# Mutations in a helical minibinder against a serine/threonine protein phosphatase

The target was a sequence annotated as a serine/threonine protein phosphatase, possibly a single domain of it.

Target sequence: MPPESWIEHRRPGDRERLGWIRPDGDGFVAHDALGREATGTVDWLTAEEALEERGLHWLADLYQLDLPDGTRERVRIVEVTPERVVVKVDDFGAVDVVTASYVLPFPAPDTLRPFEGDASTFEGGLLPA

Starting minibinder, 63 residues: QKHKYYNSAFYNLFQRYDALKYAYRELRKSGGEMSKSEYEELEEFFKKEIEEIMKELIELRRQ

This is the structural model for those sequences.
Amino acid sequence: MPPESWIEHRRPGDRERLGWIRPDGDGFVAHDALGREATGTVDWLTAEEALEERGLHWLADLYQLDLPDGTRERVRIVEVTPERVVVKVDDFGAVDVVTASYVLPFPAPDTLRPFEGDASTFEGGLLPA
Amino acid sequence: QKHKYYNSAFYNLFQRYDALKYAYRELRKSGGEMSKSEYEELEEFFKKEIEEIMKELIELRRQ
Repeated sequence: MPPESWIEHRRPGDRERLGWIRPDGDGFVAHDALGREATGTVDWLTAEEALEERGLHWLADLYQLDLPDGTRERVRIVEVTPERVVVKVDDFGAVDVVTASYVLPFPAPDTLRPFEGDASTFEGGLLPA
Repeated sequence: QKHKYYNSAFYNLFQRYDALKYAYRELRKSGGEMSKSEYEELEEFFKKEIEEIMKELIELRRQ
């Protein structure tokens, strides 16, 4: 659950939650939809604009999840709530394949990071170490 | 429990906040028609006013 000092920020048109803004010294810090810091310490309007410019499309990107056994999974985010983040191992377009899911805390842990590989090299089945 | 009667204080602050945001957006639309120093002074005024309101809203939530 986000702390009570975090003020929810929603997109004006569709009221989708873009993230949160919290006080920090003489300014504010924006937190994105995964609860992670999206700005440094800035004025309130700058924090709002940063969240609005980022939007939510980035949630549909590919991610990598580091597992406790040291392996790394290529995942997509399938649910984000103030209680949890759920990811599913990428099915690579195979619509009938069931893949594993993982329930992560909110804010999302640093083991969940944007996918840094080249999507065109996926046919080789390797992720960089 | 003080929660159901503080709505008017929150409402008043949100109304002021919305009005200041609207004025700031209008300033940004027309800012090219004024001097740089006039624009910067007004921009700072709106940002400071909004900052004070948001700090007050956060303090009210803690009560």

The target site comprised a helix (Trp44, Leu45, Thr46, Glu48, Glu49, Glu52), strand residues (Ile7, His9, Pro23, Phe28) and loops (Glu4, Ser5, Trp6, Gly25, Asp26, Asp43). All structures and outcomes below were computed, and none was tested experimentally. The starting binder could not be placed reliably on the target.

## 1. Binder positions 50, 54 and 55

With Ile50→Lys, Met54→Phe and Lys55→Glu, predicted binding came out weaker than for the starting design. All lay in the binder's second helix, but neither design had a dependable binding mode, so contacts offered no explanation.

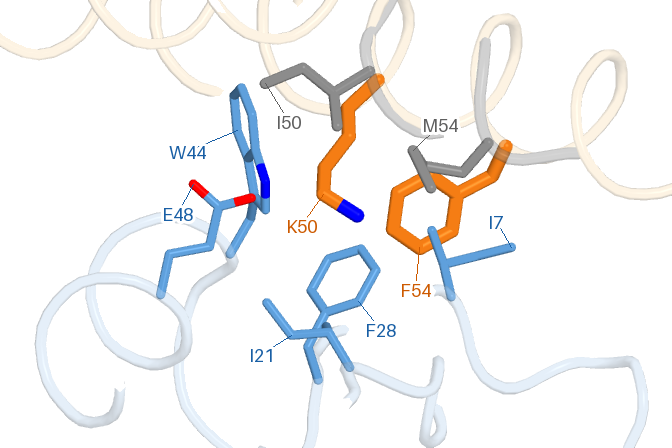
Met54→Phe and Ile50→Lys near target Phe28, Trp44 and Glu48, with the old binder overlaid on the new pose (old side chains gray, new orange, target blue). These views use one predicted model apiece and draw its polar contacts as dashes; the text goes by what most predictions agree on, which may be fewer bonds.

## 2. Binder positions 54 and 55

After Met54→Phe and Lys55→Phe, the modelled interface was plausibly less stable than the starting design's. Two added aromatic rings left the binder's placement unresolved.

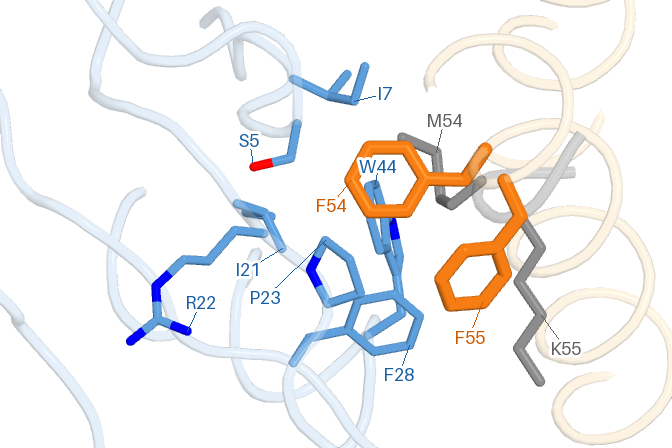
Met54→Phe and Lys55→Phe near target Ile7, Phe28 and Trp44, with the old binder overlaid on the new pose.

## 3. Binder positions 50 and 58

For Ile50→Asn with Ile58→Val, binding was expected to be weaker than at the start. Both mutations removed hydrophobic surface from the second helix, but the pose remained too uncertain to interpret.

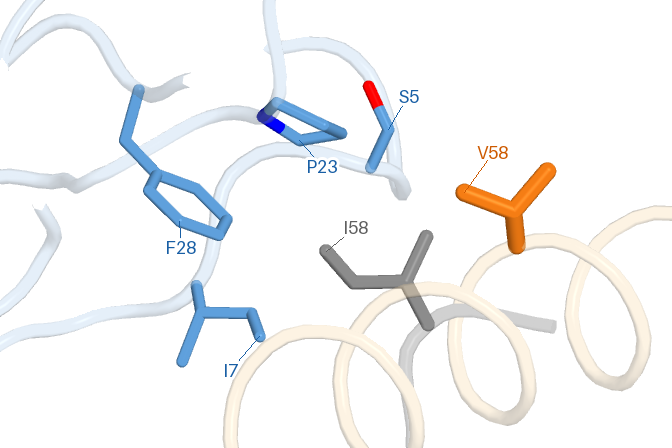
Ile58→Val beside target Ser5, Ile7, Pro23 and Phe28.

## 4. Binder positions 17, 51 and 55

Checked in silico, Tyr17→Lys, Glu51→Gly and Lys55→His looked like a large improvement, and all were carried forward. A well-defined complex emerged. Lys17, in the first helix, formed a salt bridge with target Glu48, while His55 rested against target Asp26 and Phe28, and Gly51 grazed Phe28. Adding a positive charge and removing a negative one plausibly suited this acidic surface, although no mutation was isolated.

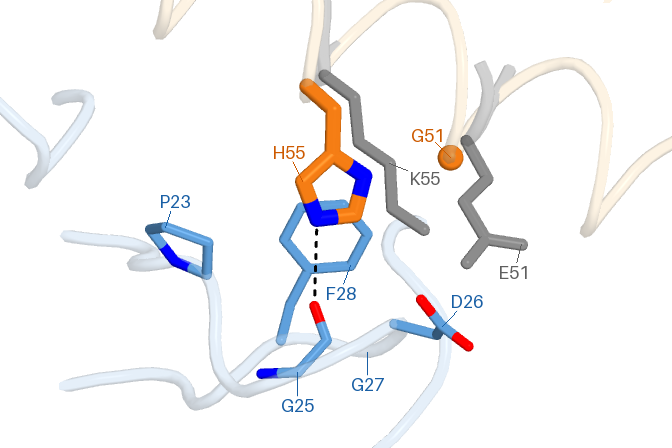
Lys55→His and Glu51→Gly beside target Asp26 and Phe28.

## 5. Binder positions 9 and 51

The variant with Ala9→Glu and Gly51→Thr was predicted to bind more weakly than the best design so far. Position 9 made no lasting target contact either way. Thr51 pressed against target Phe28 and hydrogen-bonded to the backbone of target Trp44, but binder Arg61 lost target Ile7. The branched side chain may have shifted the helix.

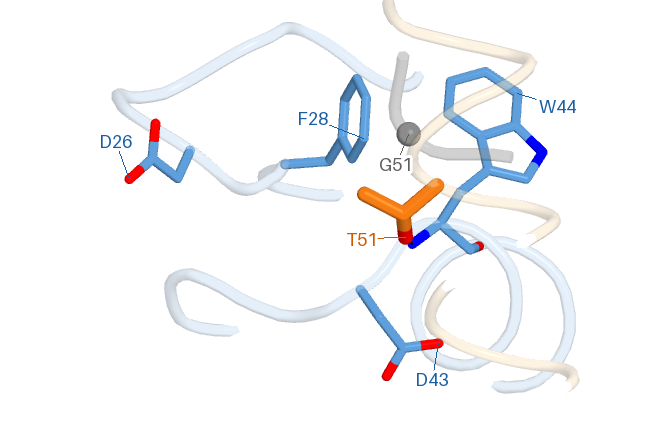
Gly51→Thr near target Phe28 and Trp44.

## 6. Binder positions 24, 28 and 61

When Tyr24→Thr, Arg28→Phe and Arg61→Val were assessed, computed binding fell. Thr24 still met target Leu45, but Phe at binder position 28 forfeited the salt bridge to target Glu49. Val61 lay against target Glu4, lacking arginine's contact with Ile7 and its hydrogen bonds to the Glu4 and Trp6 backbone. These polar losses probably outweighed a new contact between binder Leu57 and target Ile7.

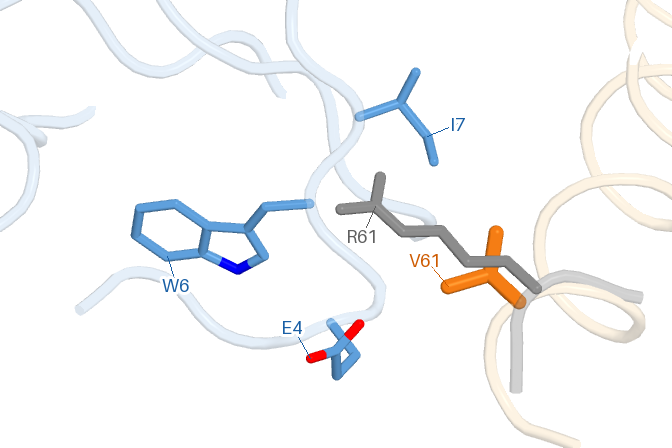
Arg61→Val beside target Glu4, Trp6 and Ile7.

## 7. Binder positions 46 and 48

With Phe46→Tyr and Lys48→Arg, predicted binding came out stronger than for the best design so far, and both were retained. Neither second-helix position engaged the target consistently before or after, so contacts did not explain the gain.

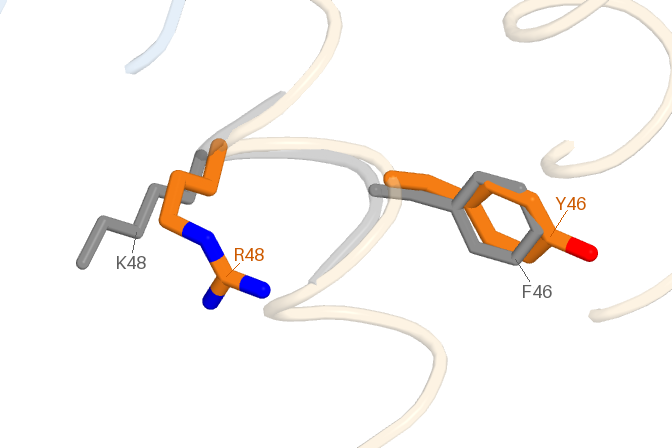
Phe46→Tyr and Lys48→Arg, with no target residue close enough to be drawn.

## 8. Binder positions 24 and 61

After Tyr24→Trp and Arg61→Leu, the modelled interface was plausibly less stable. Trp24 only brushed target Leu45, where tyrosine had sat firmly. Leu61 kept target Ile7 but lost the hydrogen bond to the Glu4 backbone, which its hydrocarbon side chain could not supply. A new hydrogen bond from binder His55 to the backbone of target Asp26 apparently did not compensate.

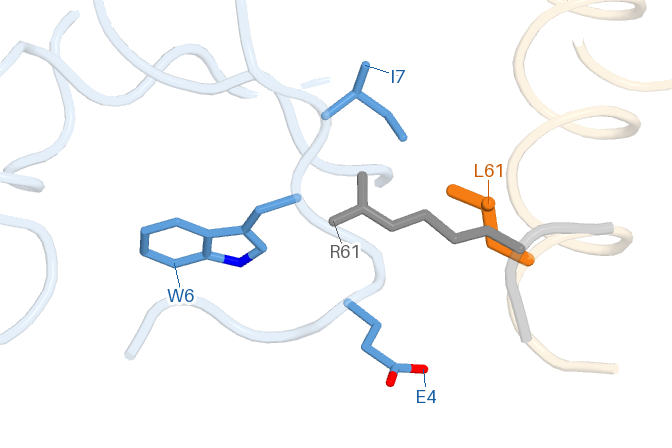
Arg61→Leu beside target Glu4, Trp6 and Ile7.

## 9. Binder positions 50, 61 and 62

For Ile50→Leu, Arg61→Ile and Arg62→Lys, weaker binding was expected. Leu50 preserved the contacts with target Trp44 and Leu45, and position 62 traded a faint contact with target Ser5 for one with Glu4. Ile61 only skimmed target Glu4 and Ile7 and lost the backbone hydrogen bond, making it the likeliest cause.

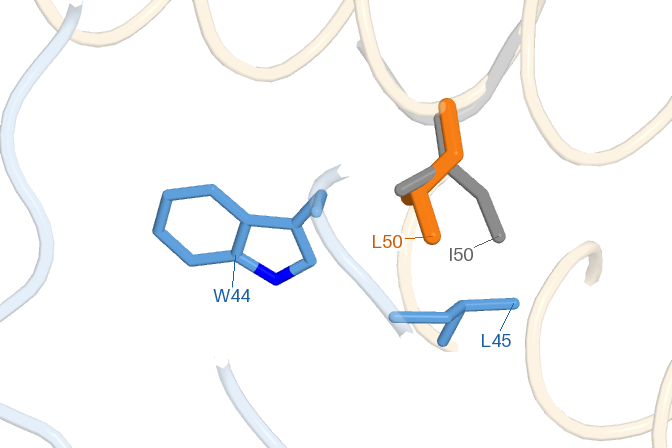
Ile50→Leu against target Trp44 and Leu45.

## 10. Binder positions 17 and 51

In silico, Lys17→Glu with Gly51→Leu looked like a severe setback. Glu17 replaced the salt bridge to target Glu48 with a presumably repulsive pair of negative charges. Leu51 reached target Asp26 and Phe28, while binder Ile50 lost target Leu45, suggesting a displaced helix. Binder Arg25 newly engaged target Leu45 and Glu48 without rescuing the variant.

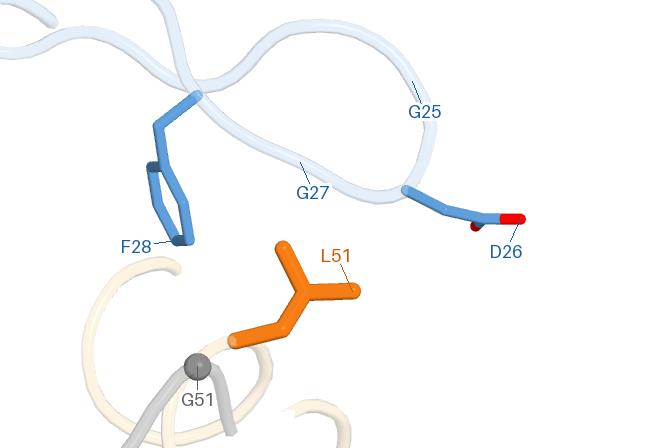
Gly51→Leu beside target Asp26 and Phe28.

## 11. Binder positions 24, 55 and 58

The variant with Tyr24→Phe, His55→Phe and Ile58→Arg was predicted to bind far more weakly. It could no longer be positioned reliably. Previously Tyr24 had met target Leu45, His55 target Phe28, and Ile58 target Ser5, Ile7 and Pro23. A long, charged arginine may have fitted that last, largely nonpolar patch poorly, though the effects were inseparable.

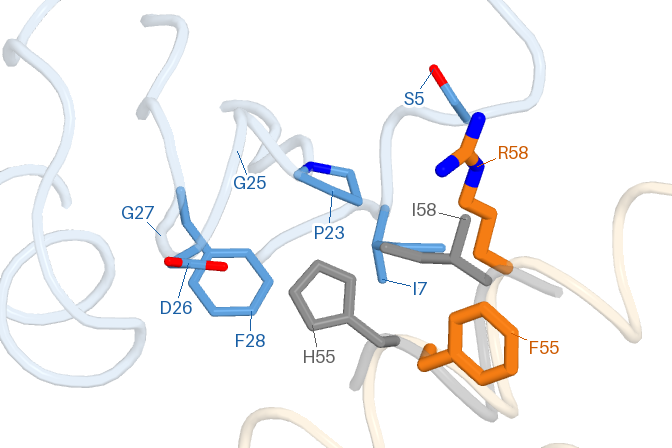
Ile58→Arg and His55→Phe near target Ile7, Pro23 and Phe28.

## 12. Binder positions 50 and 57

When Ile50→Val and Leu57→Val were assessed, computed binding exceeded that of the best design so far, and both were kept. Val50 still lay against target Trp44 and Leu45, while Val57 loosened the contact with target Ile7. Binder Arg61 gained a hydrogen bond to the backbone of target Trp6. The smaller side chains may have let the second helix seat better.

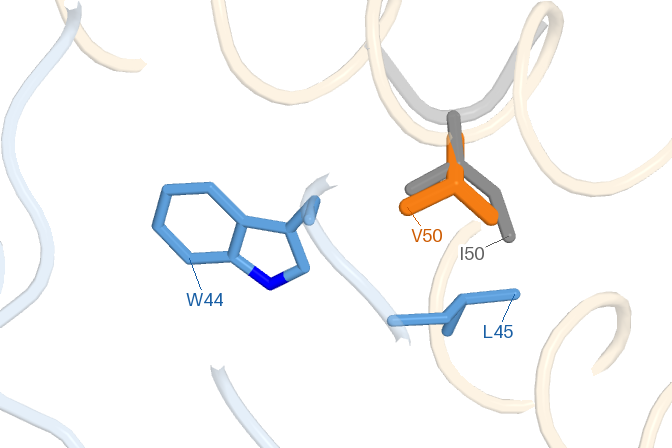
Ile50→Val against target Trp44 and Leu45.

## 13. Binder positions 21, 54 and 61

With Lys21→Arg, Met54→Tyr and Arg61→His, predicted binding came out far weaker, and the pose became uncertain. Lys21 had touched target Leu45 and formed salt bridges with Glu48 and Glu52. Met54 had nestled against target Phe28 and Trp44, and Arg61 had engaged target Glu4, Trp6 and Ile7. A rigid tyrosine or a shorter, mostly neutral histidine could have been responsible, but even the conservative mutation could not be excluded.

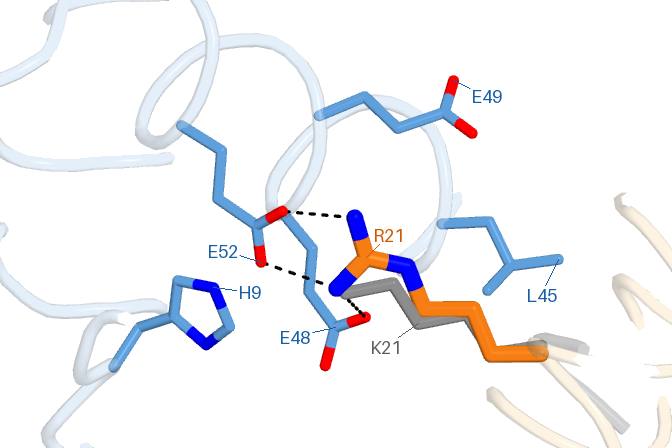
Lys21→Arg near target Leu45, Glu48 and Glu52.

## 14. Binder positions 28 and 47

After Arg28→Asn and Lys47→Phe, the modelled interface was plausibly less stable. Asn28 lost the salt bridge to target Glu49. Phe47 stayed against target Asp43 and reached Leu45, but gave up lysine's salt bridge to Asp43. The added nonpolar contact seemed a poor exchange for charge pairing.

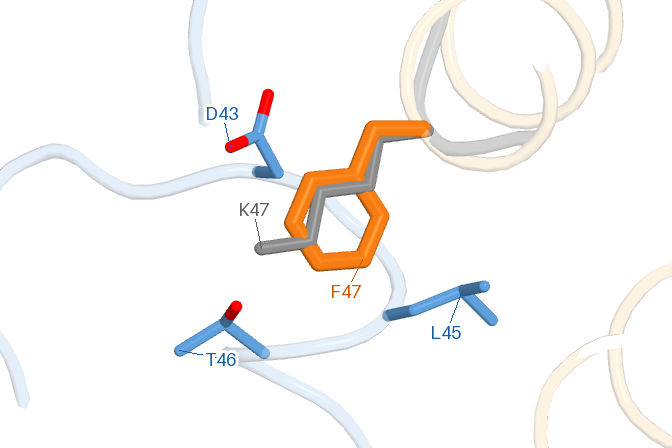
Lys47→Phe beside target Asp43 and Leu45.

## 15. Binder positions 46 and 58

For Tyr46→Trp with Ile58→Tyr, much weaker binding was expected. Trp46 lost a marginal contact with target Leu45. Tyr58 kept isoleucine's partners, extended to target Arg22, Phe28 and Trp44, and hydrogen-bonded to the backbone of target Ile21. However, binder Arg61 lost its bond to target Trp6, so the broader footprint may have reflected crowding.

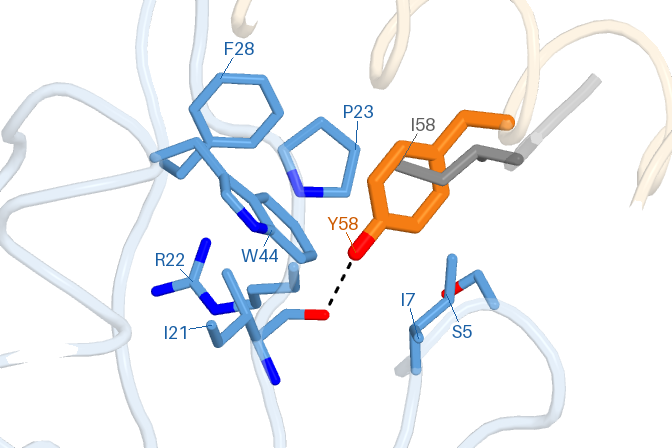
Ile58→Tyr among target Ile7, Ile21, Pro23, Phe28 and Trp44.

## 16. Binder positions 14, 17 and 47

In silico, Phe14→Tyr, Lys17→Glu and Lys47→Thr looked like a major loss. Position 14 stayed in slight contact with target Ile7. Glu17 again faced target Glu48 with like charge, Thr47 touched target Asp43 without a salt bridge, and binder Lys21 lost its pairing with target Glu52. Poorer charge complementarity was the probable cause.

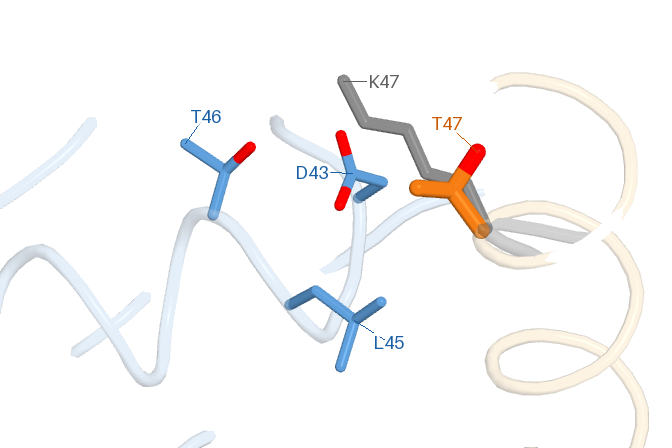
Lys47→Thr beside target Asp43, Leu45 and Thr46.

## 17. Binder positions 45 and 51

The variant with Phe45→Tyr and Gly51→Ala was predicted to bind on par with the best design so far, and was not adopted. Position 45 made no lasting target contact either way. Ala51 met target Phe28 more fully than glycine had, suggesting room for a methyl group.

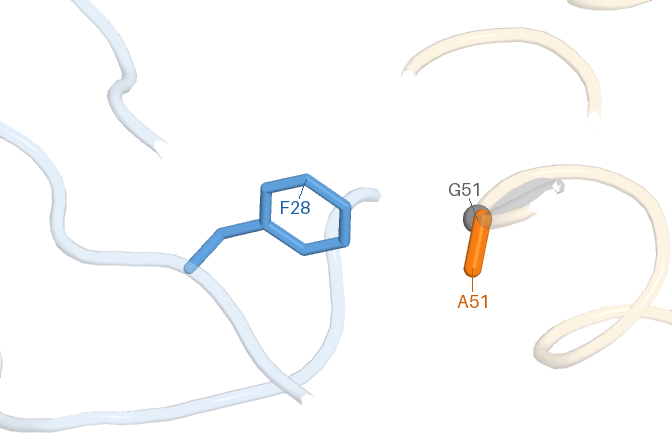
Gly51→Ala beside target Phe28.

## What the predictions favored

Variant 12 was the best overall, with a confidently modelled interface and far stronger predicted binding than the start. It carried Tyr17→Lys, Phe46→Tyr, Lys48→Arg, Ile50→Val, Glu51→Gly, Lys55→His and Leu57→Val.

Final sequence: QKHKYYNSAFYNLFQRKDALKYAYRELRKSGGEMSKSEYEELEEFYKREVGEIMHEVIELRRQ

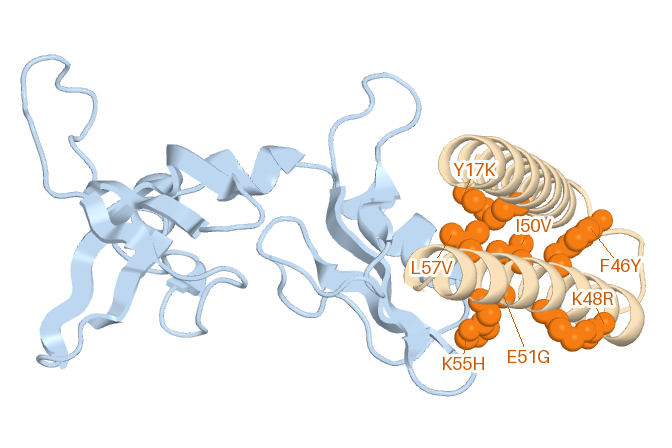
The final complex, with the target pale blue, the binder pale orange and side chains differing from the start as orange spheres.

Because mutations came in groups, individual preferences remained inferences. The predictions favored positive binder residues facing the target's acids: Lys17 at Glu48, Lys21 at Glu48 and Glu52, Arg28 at Glu49, and Lys47 at Asp43. Binder Arg61 combined a salt bridge to target Glu4, a hydrogen bond to the Trp6 backbone and contact with Ile7; every variant replacing it fared worse.

Against the target's nonpolar surface, they favored moderately sized binder side chains: Val50 at Trp44 and Leu45, Met54 at Phe28 and Trp44, His55 at Phe28, and Ile58 at Ser5, Ile7 and Pro23. Binder Tyr24 covered target Leu45, and position 51 suited glycine or alanine.

The predictions argued against an acid at binder position 17, neutral replacements for these basic residues, and added bulk at positions 54 and 58 or beyond alanine at 51, even where it created new contacts.